Interviewer: The target is an ASCH domain-containing protein from Candidatus Yanofskybacteria: MANKTLILRFCSRDRKNFLEVKRGEKWVETRAAIERYAQIKKGDKLIFVCGRERLSKVVKRVAIHKSIQALFKKYKIKDVMPWVKTLTEVRNAYHSYSGYDAKIKKLGLIAWELK

The starting antibody Fv, numbered sequentially along each chain, is: VH: QVQLQQSDAELVKPGASVKISCKASGYTSTRRQTHWAKQKPEQGLEWIGYIRPYDGETKYNEKFKGKATLTADKSSSTAYMQLNSLTSEDSAVYFCKRYGDDHWGQGTTLTVSS VL: DIQMTQSPASLSVSVGETVTITCRASENIYGYLAWYQQKQGKSPQLLVYAADKLADGVPSRFSGSGSGTQYSLKINSLQSEDFGSYYCQHYYDDPWTFGGGTRLEIK

Predicted complex (target, then binder):
């Protein structure tokens, strides 16, 4: 069975996060678990794009967590957001995306462990 | 928080090599990179490079390629920086830091004296 | 490389005064800026990250601000323990670069 590929694009504002994935400091990628992201399984490929740079990572583990609190019972904040120190900052980061509070509450957060 | 303990100060002759260690204690992850910086007396800080213990990946500031070699020992949670072909320009305090952590190692003073 | 221009290089001030140190990046760093305090003979200590967030244990008289290419560290009601050197550093892109530092001295 062919593995799926998902492209994740990073604008200039997000370049630090792209480099954190590239360097392995950020080894858990998360999204609100909308259908497009929920289809991704272990062995699937994520392609991270920032400007002219591309980076490929294989999903080693995937799970949907019901809440931000549930996610951070499994992972350290620094595994996801290396410079973020508190759950309040985590919530603020997710709240900065339009509609994410409602999406996370309804759908949960998908977490991809990256190789 | 992770605490970083660096090896003791070194006094060495020009042309020698030295290996500085940085041991992490507390919560440690082999995926967290150890970064190194140099500070000469009365000068600012310079980034040297990093090593990721997980797979040994390194990246160097171009200025330090050939001067510095970064290695790591996962089993002891220790990162190392070897400095080669030492000159008086290498006399400095060297610091290690984990990416995203608040605290640096305490610093290792290297004095290169003829 | 992103150049960090820090000013002033030194300040001579009295306890109780308010000081502002600035840092200009040669390109947009999107708020990925840290401020460090360094006492003579010691390692740098994190004061501010993400431009405006205080590190754990840092007194509220310290504050960071800025966006884009222009950033500031403000110290209100300076205390005797605040004298020392201050550095900005960006962590937006490789390599990390630091400002030249600001030496804060007793007047």
């Amino acid at each position: 069975m062919a593995n799926k590929t998902l492209i994740l694009r990073f604008c200039s504002r997000d370049r630090k996060n792209f480099l954190e994935v590239k360097r392995g400091e950020k080894w858990v990628e998360t999204r609100a678990a909308i259908e497009r992201y929920a289809q991704i399984k272990k062995g699937d490929k994520l392609i991270f794009v920032c400007g002219r740079e591309r980076l490929s990572k294989v999903v080693k583990r995937v799970a949907i967590h019901k809440s931000i609190q549930a996610l951070f019972k499994k992972y350290k904040i620094k595994d996801v957001m290396p410079w973020v120190k508190t759950l309040t900052e985590v919530r603020n980061a997710y709240h900065s995306y339009s509609g994410y509070d409602a999406k996370i509450k309804k759908l949960g957060l998908i977490a991809w462990e990256l190789k | 928080q992770v605490q970083l303990q660096q090896s003791d100060a070194e006094l060495v002759k020009p042309g020698a090599s030295v290996k500085i260690s940085c041991k992490a204690s507390g919560y440690t992850s082999t995926r967290r990179q150890t970064h190194w910086a140099k500070q000469k007396p009365e000068q600012g800080l310079e980034w040297i490079g990093y090593i990721r213990p997980y797979d040994g990946e390194t990246k160097y500031n171009e200025k330090f390629k050939g001067k510095a070699t970064l290695t790591a020992d996962k089993s002891s949670s220790t990162a190392y920086m070897q400095l080669n072909s030492l000159t008086s320009e290498d006399s400095a305090v060297y610091f290690c830091k984990r990416y995203g952590d608040d605290h640096w190692g305490q610093g290792t003073t290297l004095t290169v004296s003829s | 490389d992103i150049q960090m221009t820090q000013s002033p290089a030194s300040l001579s001030v009295s306890v109780g005064e308010t000081v502002t140190i600035t840092c200009r990046a040669s390109e947009n760093i999107y708020g990925y800026l840290a401020w460090y305090q360094q006492k003579q003979g010691k390692s740098p200590q994190l004061l501010v990250y993400a431009a405006d967030k205080l590190a754990d244990g840092v007194p509220s008289r310290f504050s960071g601000s800025g966006s884009g290419t222009q950033y500031s560290l403000k110290i209100n009601s300076l205390q005797s323990e605040d004298f020392g050197s201050y550095y900005c550093q960006h962590y937006y892109d490789d390599p990390w670069t630091f400002g030249g530092g600001t030496r804060l001295e007793i007047k």

What is the site like?

Designer: It is rich in charge. Target Arg15, Lys16, Glu20, Arg23 and Lys78 lie in helices, with Glu25, Pro82 and Trp83 in loops. Every structure and binding outcome here is computed, and none is measured.

Interviewer: The first trial is light-chain p.Tyr32Phe, in CDR-L1. The tyrosine hydrogen-bonds to the target's Arg13 backbone and rests against Lys16. What happens to affinity?

Designer: Predicted affinity decreases sharply, and no reliable pose emerges. Phenylalanine lacks the hydroxyl, which this arrangement may need.

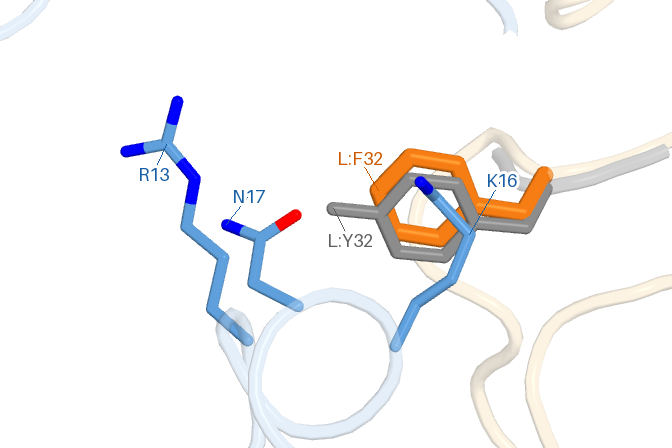
Light-chain p.Tyr32Phe near target Arg13, Lys16 and Asn17, with the old side chain gray, the new orange and target residues blue. Each close-up shows one of several predicted models, with close polar atoms joined by dashes; the text follows the consensus of the predictions, so the two can differ.

Interviewer: Next is heavy-chain p.Gly100Ser with light-chain p.Tyr30Met/p.Asp93Gly. The glycine's backbone bonds to target Lys85, the tyrosine touches Ser12 and Arg13, and the aspartate pairs with Arg15. Is this stickier?

Designer: No, less sticky in the prediction. Serine reaches target Lys78, Pro82 and Trp83, but methionine keeps only Arg13, and the Arg15 salt bridge disappears. Those losses may outweigh the gain.

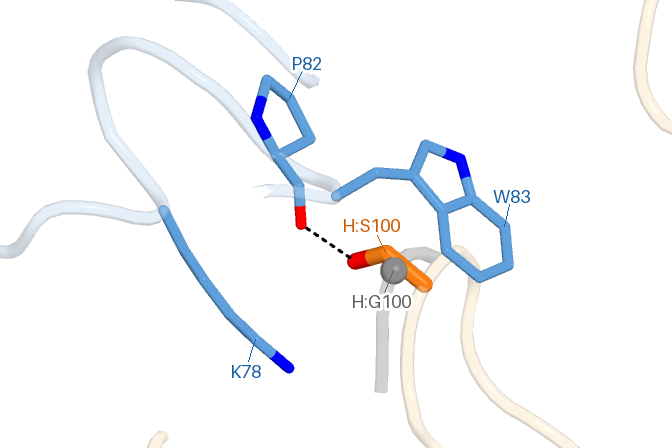
Heavy-chain p.Gly100Ser with target Lys78, Pro82 and Trp83.

Interviewer: Light-chain p.Tyr91Gly changes a CDR-L3 residue lying against target Lys16 and Trp83. Is it the better binder?

Designer: No, predicted far worse, without a trustworthy pose. Removing the ring probably leaves a gap beside the tryptophan.

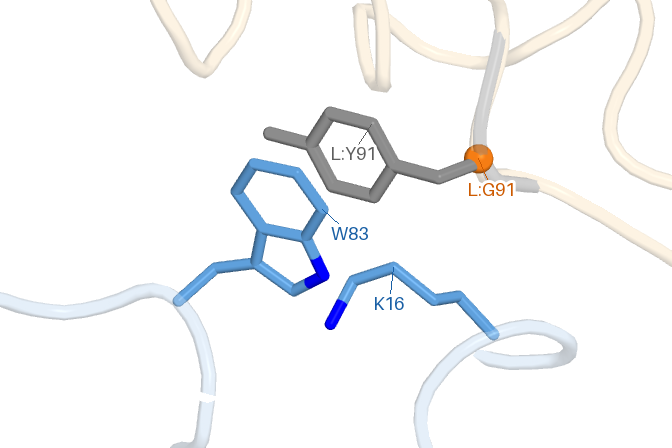
Light-chain p.Tyr91Gly, laid onto the parent's pose, with target Lys16 and Trp83.

Interviewer: Take heavy-chain p.Gln33Ser with light-chain p.Tyr91Met, at that same tyrosine. The glutamine bonds to the target's Arg23 backbone and touches Glu25. Stronger, weaker or unchanged?

Designer: A weaker binder, as modelled. Serine hydrogen-bonds to target Glu25, while methionine only grazes Lys16 and misses Trp83. I suspect the lost ring, though the mutations are not separated.

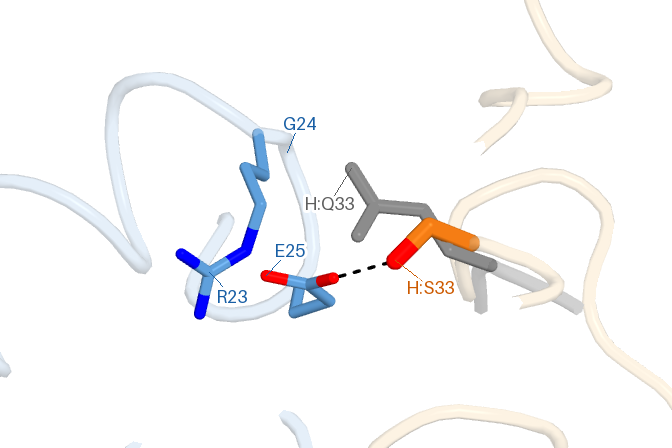
Heavy-chain p.Gln33Ser with target Arg23, Gly24 and Glu25.

Interviewer: In light-chain p.Tyr32Phe/p.Tyr92Ile, the first tyrosine meets target Arg13 and Lys16, and the second bonds to Ser12's backbone and touches Arg15. Will this engage more strongly?

Designer: No, much less strongly by prediction, with no dependable placement. The phenylalanine alone already does that, so we learn little about isoleucine.

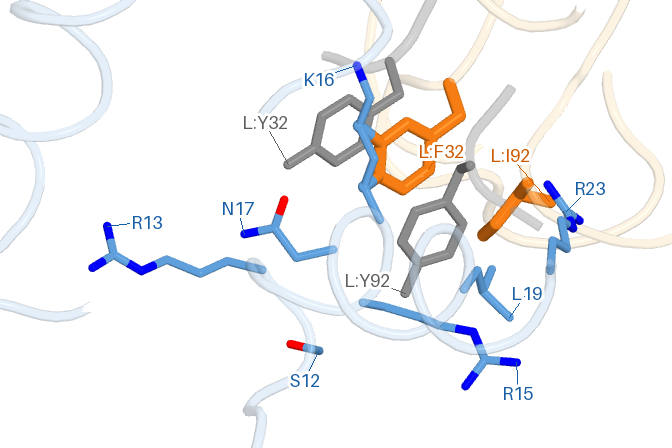
Light-chain p.Tyr32Phe/p.Tyr92Ile with target Ser12, Arg13, Arg15, Lys16, Asn17, Leu19 and Arg23.

Interviewer: Consider heavy-chain p.Arg32Ser with light-chain p.Tyr30Phe/p.Asp93Arg. The arginine bonds to the backbone of target Glu25 and Lys78 and pairs with Asp79. The tyrosine touches Ser12 and Arg13, and the aspartate Arg15. What is the impact?

Designer: Strongly negative, most likely, and the predicted pose is unresolved. Serine probably cannot span the arginine's contacts, and the new arginine could repel target Arg15.

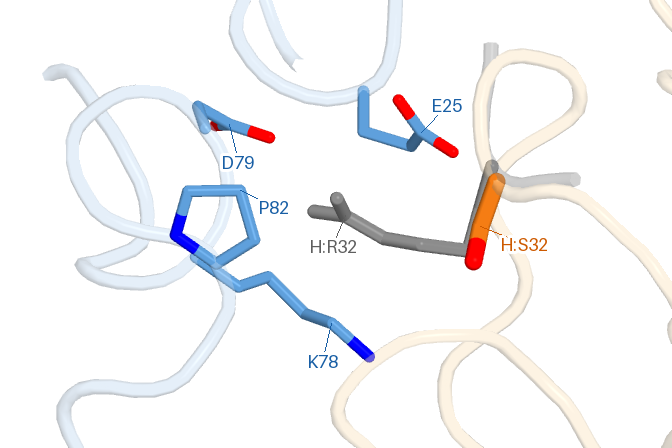
Heavy-chain p.Arg32Ser with target Glu25, Lys78, Asp79 and Pro82.

Interviewer: What about heavy-chain p.Tyr50Arg with light-chain p.Tyr49Gly? The former tyrosine touches target Arg23, while the latter, a framework residue, meets Trp83, Lys85 and Glu89.

Designer: Computed affinity decreases greatly, leaving no credible complex. Either a positive charge beside target Arg23 or lost packing against Trp83 could explain it.

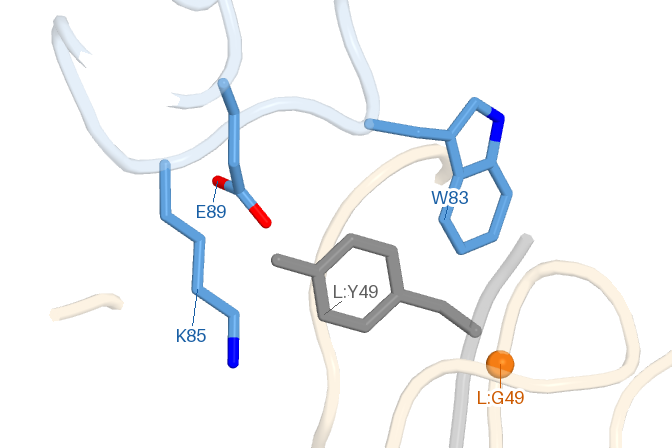
Light-chain p.Tyr49Gly with target Trp83, Lys85 and Glu89.

Interviewer: Heavy-chain p.Tyr99His alters CDR-H3, where the tyrosine hydrogen-bonds to target Glu20, Arg23 and Trp83 and lies against Glu25 and Pro82. Is it stickier?

Designer: No, it is expected to be far less sticky, and its placement is uncertain. Histidine is probably too short to reach the hydroxyl's partners.

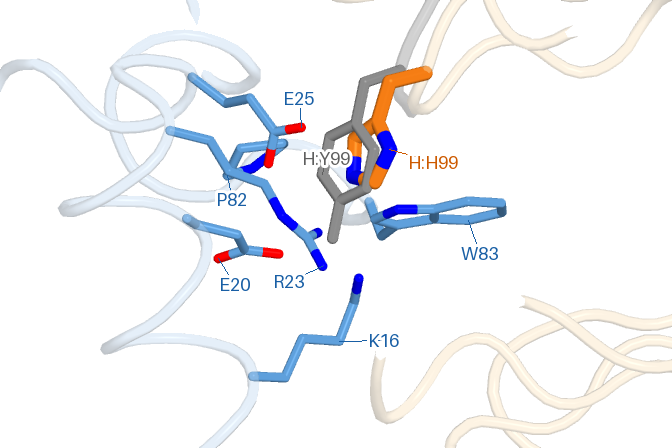
Heavy-chain p.Tyr99His with target Lys16, Glu20, Arg23, Glu25, Pro82 and Trp83.

Interviewer: Is heavy-chain p.Gly100His with light-chain p.Tyr30Gln better? The glycine bonds to target Lys85, and the tyrosine contacts Ser12 and Arg13.

Designer: No, predicted much worse, with no convincing pose. Histidine may crowd target Pro82 and Trp83, although glutamine could share the blame.

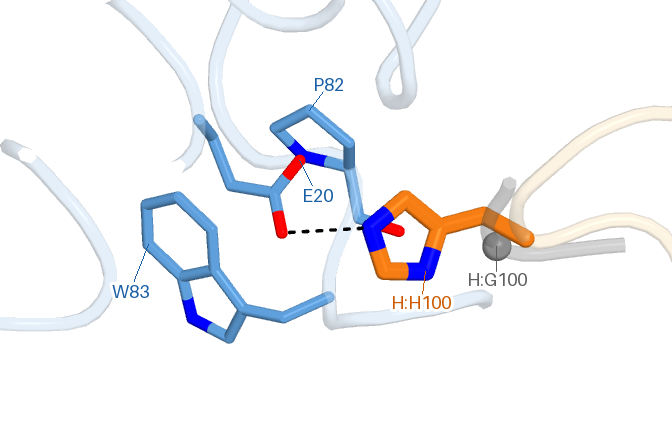
Heavy-chain p.Gly100His with target Glu20, Pro82 and Trp83.

Interviewer: How would you sort heavy-chain p.Gln33Ser/p.Gly100Ala? The glutamine meets target Arg23 and Glu25, and the glycine Lys85.

Designer: A stronger binder in the model, so it becomes the parent sequence. Serine bonds to target Glu25 through both backbone and side chain, and alanine nestles against Pro82 and Trp83. A methyl group plausibly suits that nonpolar patch, but neither mutation is tested alone.

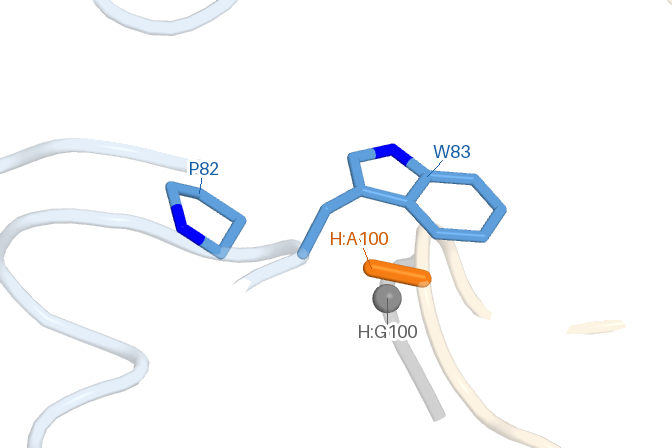
Heavy-chain p.Gly100Ala with target Pro82 and Trp83.

Interviewer: Now comes light-chain p.Tyr32Phe/p.Asp93Ser/p.Asp94Tyr. The tyrosine meets target Arg13 and Lys16, and the aspartates pair with Arg15 and Arg23, respectively. Will it engage more strongly?

Designer: Yes, more strongly by prediction, and all three join the parent sequence. The pose shifts. Phenylalanine lies against target Arg15, Lys16 and Leu19, the new tyrosine bonds to Arg23, and serine only brushes it. Heavy-chain Tyr27 also gains a hydrogen bond to target Asp79. The shift may give phenylalanine a nonpolar seat where the hydroxyl is unnecessary, so its effect seems to depend on the accompanying mutations.

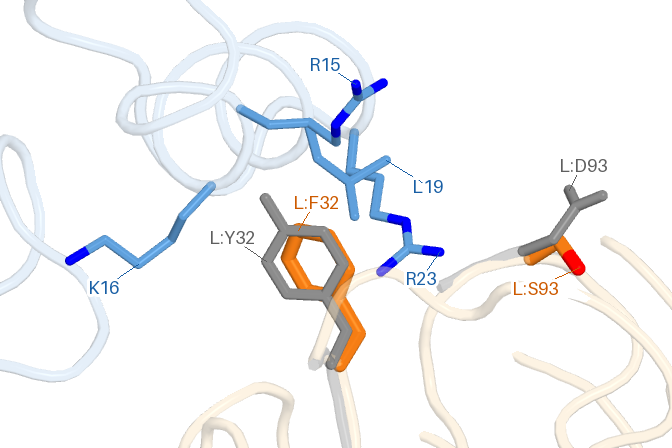
Light-chain p.Tyr32Phe/p.Asp93Ser with target Arg15, Lys16, Leu19 and Arg23, the old binder laid onto the new pose.

Interviewer: Light-chain p.Trp96Phe replaces a CDR-L3 tryptophan that hardly reaches target Arg23. How would you describe its impact?

Designer: Positive, most likely, according to the prediction, and the parent sequence takes it up. Phenylalanine settles against target Arg23, which gains a hydrogen bond from heavy-chain Tyr99 but loses light-chain Tyr94. The smaller ring may accommodate the arginine better.

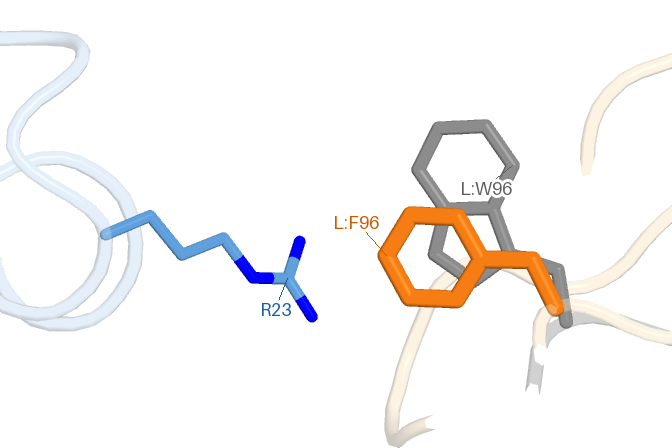
Light-chain p.Trp96Phe with target Arg23.

Interviewer: Evaluate light-chain p.Tyr30Glu, where the tyrosine now leans on target Arg15.

Designer: There is no discernible effect on predicted affinity, so the tyrosine stays. Glutamate keeps the contact and adds a salt bridge, perhaps offset by the cost of shedding water.

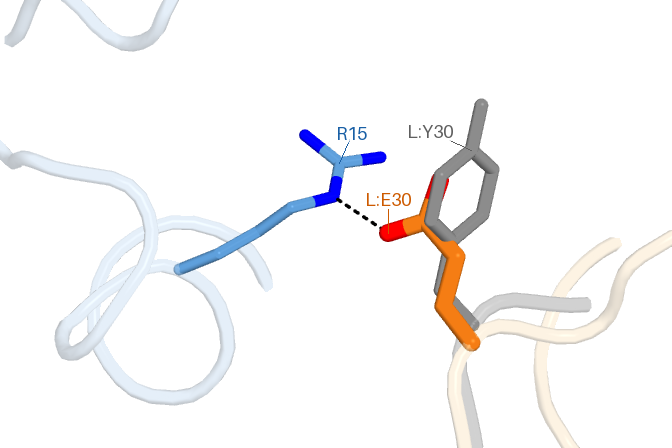
Light-chain p.Tyr30Glu with target Arg15.

Interviewer: In heavy-chain p.Tyr27Ser/p.Arg32Tyr/p.Asp101Gln, the tyrosine contacts target Lys76, Lys78 and Asp79. The arginine pairs with Glu25 and bonds to backbone, while the aspartate skims Lys78. Is it stickier?

Designer: No, far less sticky as computed, and the pose moves. Serine makes no lasting contact, and glutamine remains marginal. The new tyrosine touches target Glu25, Lys78 and Pro82 but cannot form the salt bridge. Losses at positions 27 and 32 probably both matter.

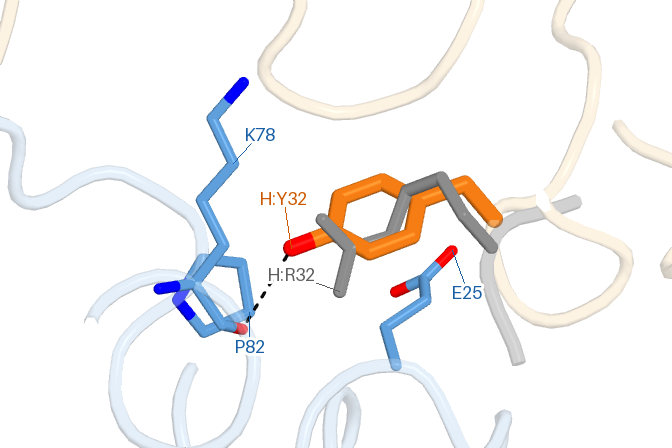
Heavy-chain p.Arg32Tyr with target Glu25, Lys78 and Pro82.

Interviewer: Is light-chain p.Phe32Val/p.Ser93Leu better? The phenylalanine covers target Arg15, Lys16 and Leu19, and the serine just grazes Arg23.

Designer: No, predicted comparable, and the parent sequence stands. Valine retains target Lys16 and Leu19, while leucine stays peripheral. A smaller nonpolar group appears sufficient at position 32 in this pose.

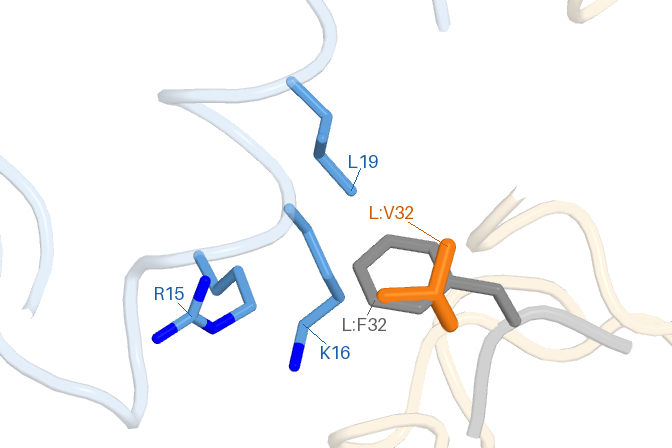
Light-chain p.Phe32Val with target Arg15, Lys16 and Leu19.

Interviewer: Sort heavy-chain p.Ser29Phe/p.Tyr99His/p.Ala100Asn. The serine brushes target Trp27 and Asp79, the tyrosine bonds to Glu20 and Arg23, and the alanine touches Pro82 and Trp83.

Designer: A much weaker binder by prediction, lacking any well-defined pose. That fits the earlier result for histidine at 99, though the other mutations may contribute.

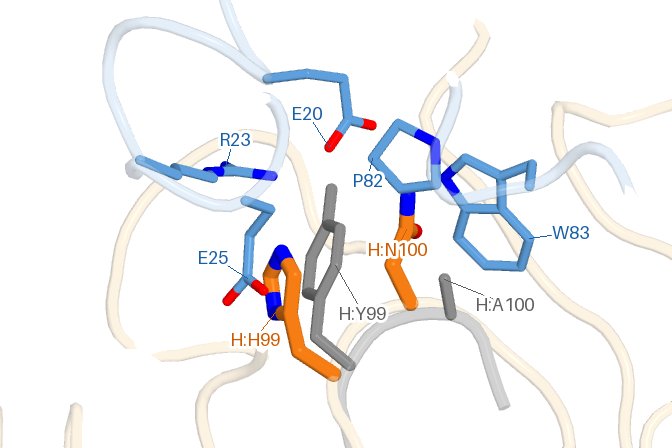
Heavy-chain p.Tyr99His/p.Ala100Asn, laid onto the parent's pose, with target Glu20, Arg23, Glu25, Pro82 and Trp83.

Interviewer: Will heavy-chain p.Ser33Gln/p.Tyr99His with light-chain p.Phe96Leu engage more strongly? The serine bonds to target Glu25, the tyrosine to Glu20 and Arg23, and the phenylalanine rests on Arg23.

Designer: No, far less strongly in the model, and it docks differently. Glutamine bonds to target Trp83 and Glu89, histidine meets Val84 and Lys85, and leucine scarcely reaches Lys85 and Thr86. The hold around Arg23 and Glu25 seems to have given way.

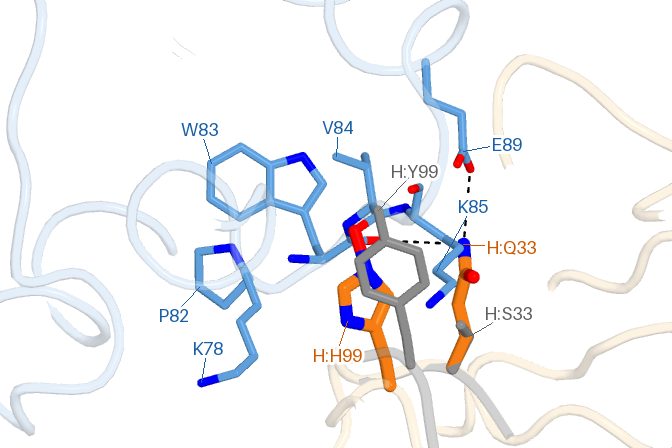
Heavy-chain p.Ser33Gln/p.Tyr99His with target Lys78, Pro82, Trp83, Val84, Lys85 and Glu89, the old binder laid onto the new pose.

Interviewer: Which design comes out best overall?

Designer: The one carrying heavy-chain p.Gln33Ser/p.Gly100Ala and light-chain p.Tyr32Phe/p.Asp93Ser/p.Asp94Tyr/p.Trp96Phe. It is predicted to bind far better than the start, with a confidently modelled interface: VH: QVQLQQSDAELVKPGASVKISCKASGYTSTRRSTHWAKQKPEQGLEWIGYIRPYDGETKYNEKFKGKATLTADKSSSTAYMQLNSLTSEDSAVYFCKRYADDHWGQGTTLTVSS VL: DIQMTQSPASLSVSVGETVTITCRASENIYGFLAWYQQKQGKSPQLLVYAADKLADGVPSRFSGSGSGTQYSLKINSLQSEDFGSYYCQHYYSYPFTFGGGTRLEIK

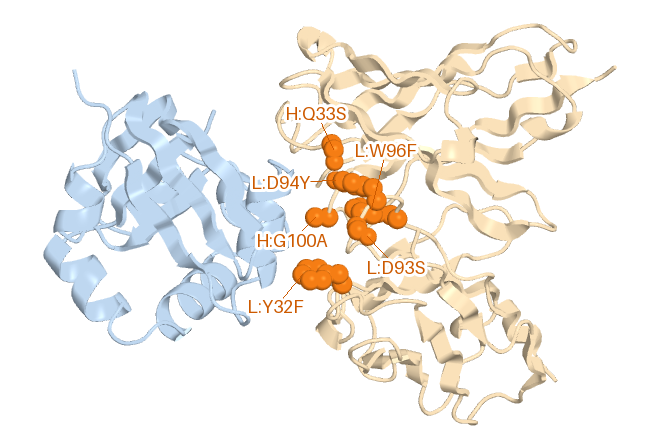
The whole final complex, target pale blue and binder pale orange, with side chains that differ from the start as orange spheres.

Interviewer: What does this target want from a binder?

Designer: The predictions favor heavy-chain Tyr99 bonding to target Glu20 and Arg23, light-chain Phe96 against Arg23, and light-chain Tyr91 against Trp83. Mutations made in groups suggest, less firmly, keeping heavy-chain Arg32 and Ser33 at target Glu25, heavy-chain Tyr27 near Asp79, and light-chain Tyr49 and a small heavy-chain Ala100 beside Trp83.

Light-chain position 32 accepts phenylalanine or valine against target Leu19 once the pose has shifted, and an added salt bridge to Arg15 brings no clear gain. The predictions argue against histidine at heavy-chain 99, stripping away the rings around target Trp83 and, tentatively, larger polar side chains at heavy-chain 100.